The binder covers a surface of the bacterial N-acetyltransferase GCN5 made up of an acidic loop and neighbouring strands that expose aromatic, aliphatic and charged side chains. It is a nanobody of 124 residues, numbered sequentially rather than by an antibody scheme. All structures and binding effects here come from computation, not experiment.

Target: MRGEPGTILGFIKMGPVDFDLPPDQPTDDAVELHQLYVAEAAKGTGVAAALMDWGIAWARARASILYLSVFVDNDRAQAFYRRYGFVDVGRNAFRVGNHIDEDRFFRLDL

Starting nanobody: QVQLQESGGGLVQAGGSLRLSCTVSGRVSSNGRMGWFRQAAGKGREFVAAMDWSGSRTYHTDSVKGRFTISKDSAKNTMYLQMNSLKPEDTAVYYCAHRKAGESNGEDPSLWNWGQGTQVTVSS

Initially, CDR1 meets target D18 to D20, CDR2 lies against target F94, V96, H99, D101 and D103, and CDR3 follows target R91 to G97 while also reaching D20. Each mutant is built on and compared with the reference, the best design up to that point.

The R27K, A50F, Y59P mutant ranks far worse. It has no reliable pose, so any explanation is inference. Binder R27 forms a salt bridge with target D18, A50 sits against target F94, and Y59 covers F94, V96 and H99. Phenylalanine may crowd the interface, while proline removes an aromatic face and may distort the strand.

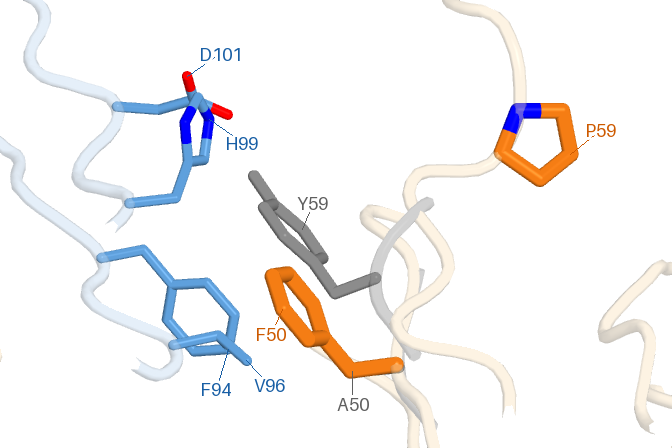
Y59P and A50F on the reference pose near target F94, V96, H99 and D101, with old side chains gray, new ones orange and target residues blue. In every panel, a dashed line is a polar contact in that particular model; the text goes by what most predictions agree on, which may be fewer bonds.

With S29G, R99K and K100Y, the nanobody is predicted to bind more weakly. Binder S29 packs against target F19 and hydrogen-bonds to D20, and K100 rests on D20, whereas both replacements merely graze the loop. Binder position 99 stays peripheral. Hydrogen bonds from binder S30 and A101 also disappear, suggesting a looser hold on the acidic loop.

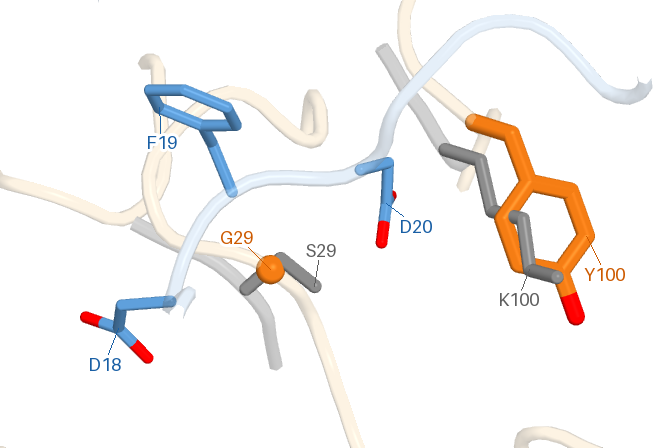
S29G and K100Y beside target D18, F19 and D20.

Combining S29Y, R57N and N105P gives a much worse ranking, and no dependable pose. Asparagine cannot reproduce the salt bridge from binder R57 to target D103, and tyrosine may be too large for the serine's place by target F19. Proline could constrain CDR3, although N105 itself makes little contact.

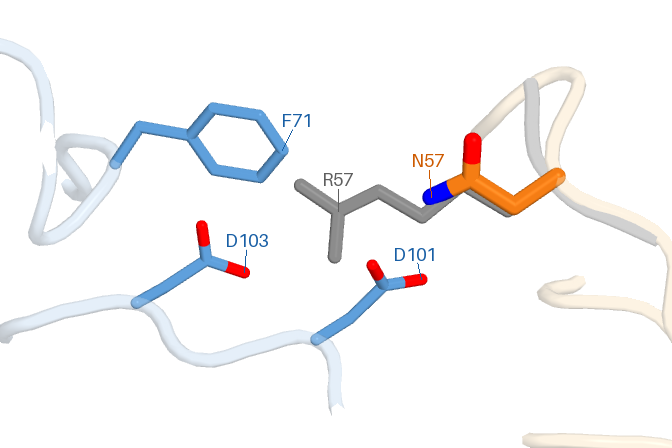
R57N on the reference pose near target F71, D101 and D103.

The S104A, G106L mutant ranks better and becomes the reference. In CDR3, L106 keeps the glycine's backbone hydrogen bonding with target R95 and adds packing against F94, R95 and V96. Binder N31 and R33 gain hydrogen bonds to target N92 and A93, respectively. The added hydrophobic contact plausibly outweighs the losses: position 104's backbone bonds, binder G102's bond to target N92, and Y59's contact with target D101.

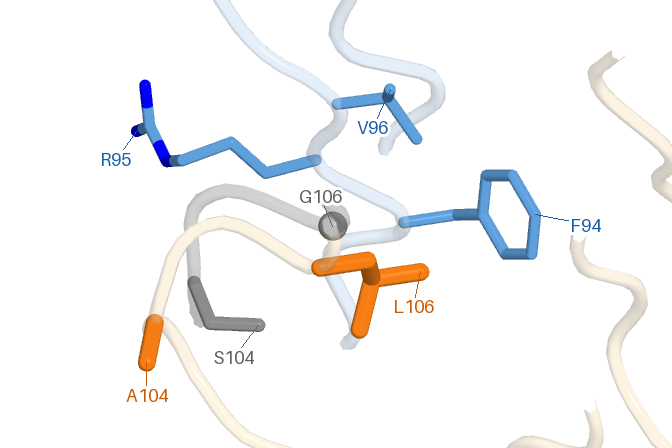
G106L and S104A beside target F94, R95 and V96.

S30W with N31S underperforms by a wide margin in silico, and the pose shifts. Binder S30 normally hydrogen-bonds to the backbone of target D18, but tryptophan lies against target K13 and H34 instead. S31 keeps contact with target F19 without the asparagine's bonds to D20 and N92. The original polar pair probably helps position CDR1.

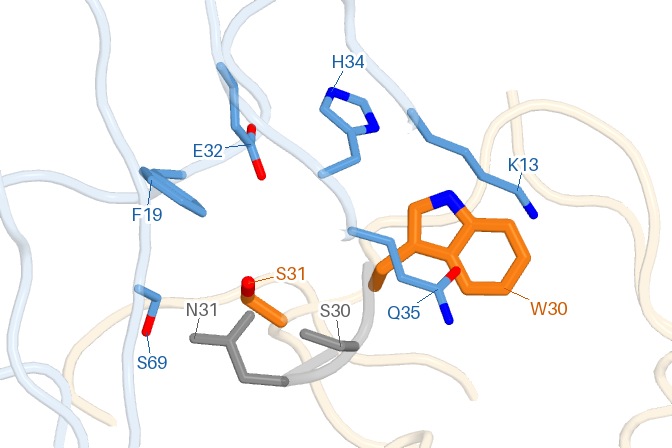
N31S and S30W, with the old binder laid onto the new pose, near target K13, F19 and H34.

The Y59I, A104V, L106E mutant is predicted to bind far more weakly. The mutated positions touch the same target residues as before, so contacts alone explain little. Possibly glutamate pays a penalty for placing charge against target F94 and V96, or isoleucine covers them less well than tyrosine.

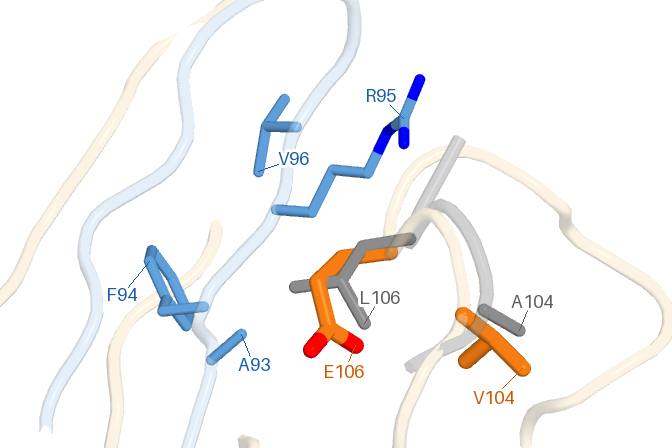
L106E and A104V beside target A93, F94, R95 and V96.

D52E, L106M and E107Q together outperform the reference in silico and are carried forward. In CDR2, the longer E52 still touches target F94 and adds a hydrogen bond to N92, despite lying near the like-charged target D103. M106 preserves the leucine's contacts, and Q107 stays against target V96 without a charge. The new bond or the neutral side chain could help, but neither is tested alone.

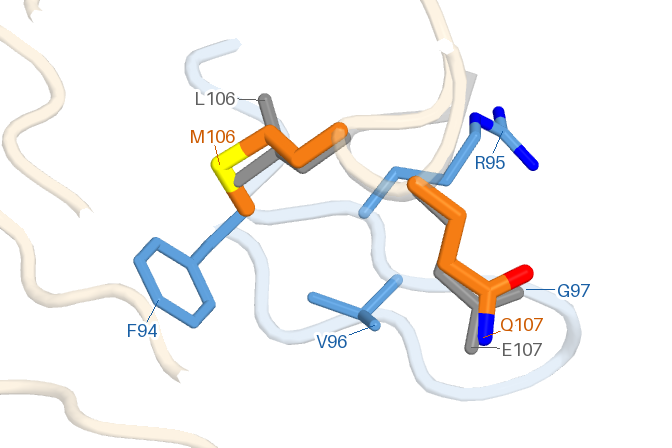
L106M and E107Q beside target F94, R95, V96 and G97.

For R33L, E52L and A101Y, predicted binding is far worse, and no pose is trustworthy. Binder R33 hydrogen-bonds to target N92 and the A93 backbone, and E52 also bonds to N92. Leucine side chains can do neither. Tyrosine may also crowd target D20, which binder A101 holds through its backbone.

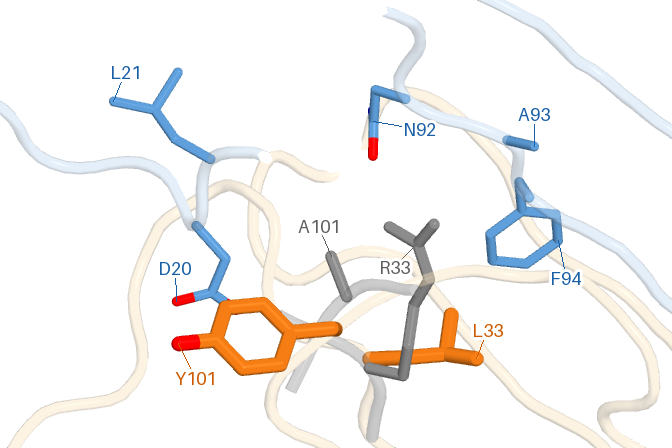
A101Y and R33L on the reference pose near target D20, N92, A93 and F94.

Y59E paired with K100S ranks far below the reference and leaves the pose uncertain. Glutamate replaces the ring lying on target F94, V96 and H99 with a charge, while serine removes a positive side chain beside target D20. Either could be costly.

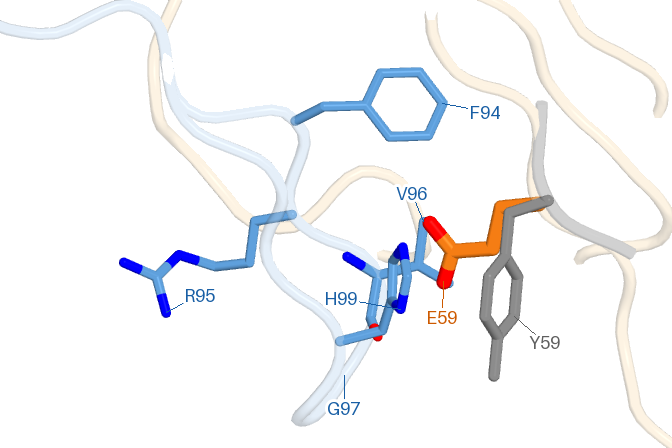
Y59E on the reference pose near target F94, V96 and H99.

The R33D, R57P mutant is predicted to bind much worse, with no credible placement. Both arginines flank target F94, and R57 also pairs with target D103. Losing them and adding an aspartate probably suits this partly acidic surface poorly.

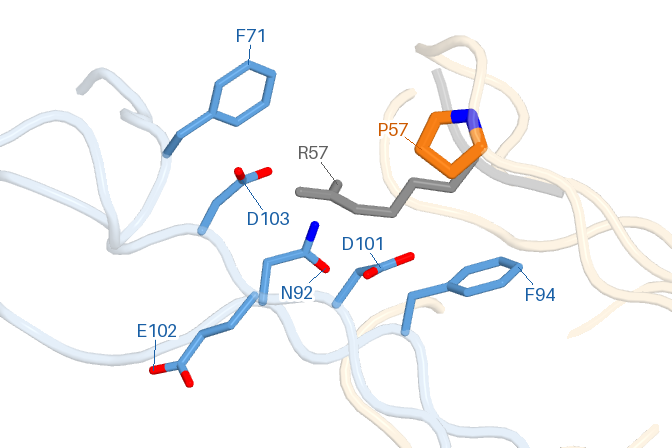
R57P on the reference pose near target F94, D101 and D103.

Introducing E52K, K100G and E103D lowers the ranking sharply. Binder K52 gains a salt bridge to target D103 but loses the bond to N92, as does binder N31. Binder D103 retains the salt bridge to target R91, while G100 and neighbouring A101 lose hold of target D20. The extra charge pair apparently does not compensate.

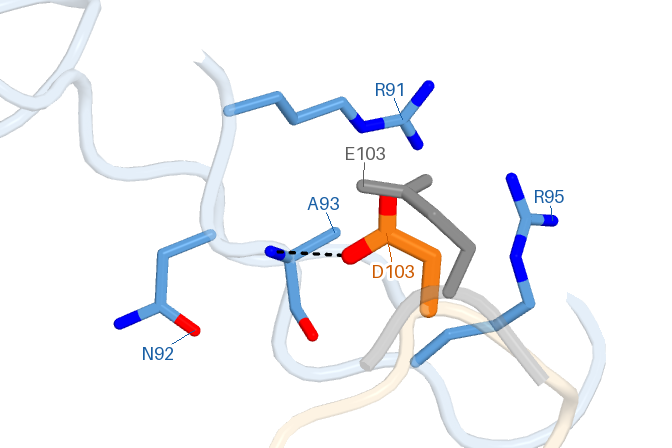
E103D beside target R91, N92, A93 and R95.

The R33A, Y59I, E103D mutant strongly underperforms in silico and yields no reliable pose. Alanine removes the arginine's bonds to target N92 and A93, isoleucine removes the ring beside target F94, and aspartate shortens the partner of target R91. Y59I and E103D each kept contacts in earlier posed mutants, which tentatively implicates R33A.

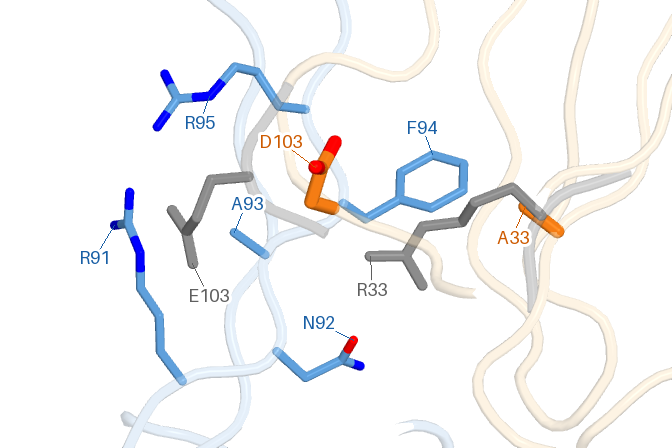
E103D and R33A on the reference pose near target R91 to R95.

E52L with G102R is predicted to bind much more weakly, and its placement is unresolved. Leucine again forfeits the bond to target N92. Binder G102 only brushes target A93, but arginine there could restrict the loop or repel target R95.

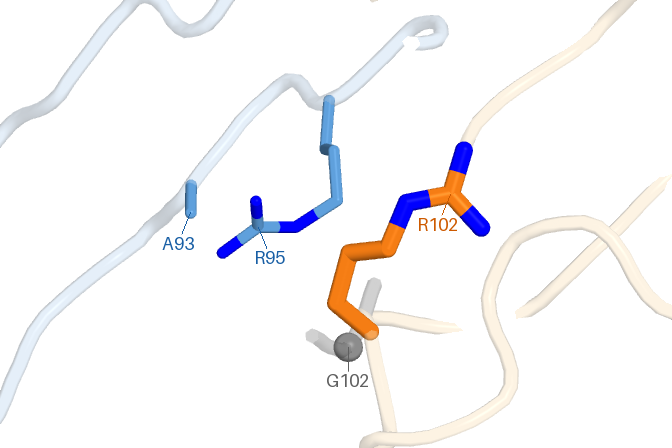
G102R on the reference pose near target A93 and R95.

Mutations S29V and A50D rank far worse, without a convincing pose. Valine lacks the hydroxyl suited to target D20, and aspartate may bury a charge near target F94, where binder A50 makes only marginal contact.

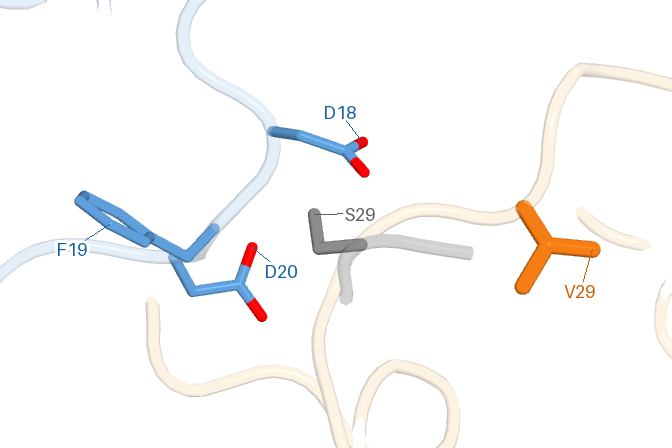
S29V on the reference pose near target D18, F19 and D20.

The S29I, N31Y, N105Q mutant also ranks much worse and lacks a dependable pose. The bulkier CDR1 residues probably disrupt hydrogen bonding to target D20 and N92. Glutamine may also disturb the bond that binder N105 now makes to the backbone of target G97.

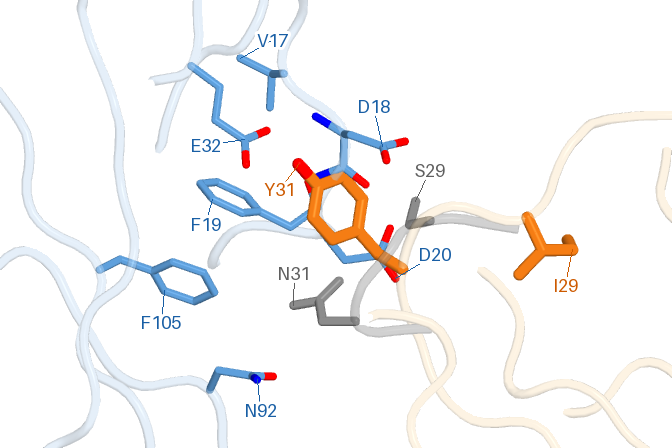
N31Y and S29I on the reference pose near target F19, D20 and N92.

N31V with M106L is predicted to bind far worse, with no clear pose. Leucine at 106 served in an earlier reference, so the likelier cause is valine, whose side chain cannot hydrogen-bond to target D20 and N92 as asparagine does.

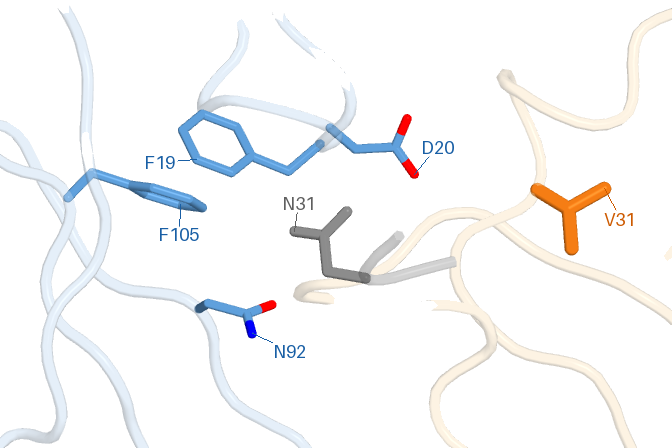
N31V on the reference pose near target F19, D20 and N92.

The best design carries D52E, S104A, G106M and E107Q. It ranks far better than the start, and its predicted interface is moderately confident.

Final nanobody: QVQLQESGGGLVQAGGSLRLSCTVSGRVSSNGRMGWFRQAAGKGREFVAAMEWSGSRTYHTDSVKGRFTISKDSAKNTMYLQMNSLKPEDTAVYYCAHRKAGEANMQDPSLWNWGQGTQVTVSS

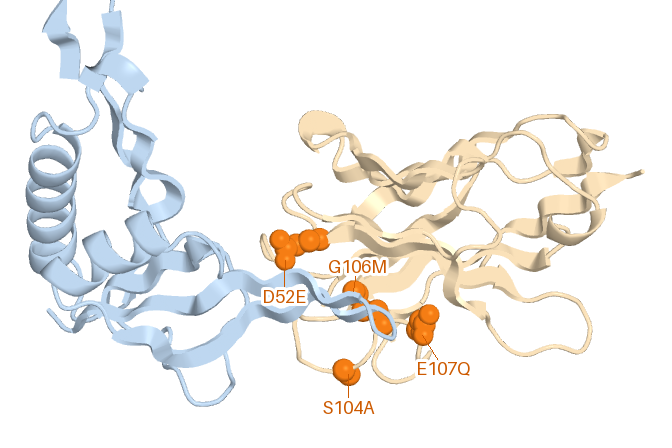
The final complex, with target pale blue, binder pale orange and side chains that differ from the start as orange spheres.

The predictions favor a binder that holds both the acidic loop and the strand around target F94, although grouped mutations leave individual contributions uncertain. At target D18 to D20, they favor compact polar side chains at binder 29 to 31, supported by R27, K100 and A101. Target F94 and V96 suit an aromatic Y59 and a hydrophobic methionine or leucine at 106, whose backbone pairs with target R95. Binder N31, R33 and E52 supply hydrogen bonds to target N92, while R57 and E103 complement target D103 and R91. The predictions disfavor bulky or nonpolar replacements in this polar network, acids at binder 50, 59 or 106, prolines at the interface, and trading bonds to target N92 or D20 for an extra salt bridge.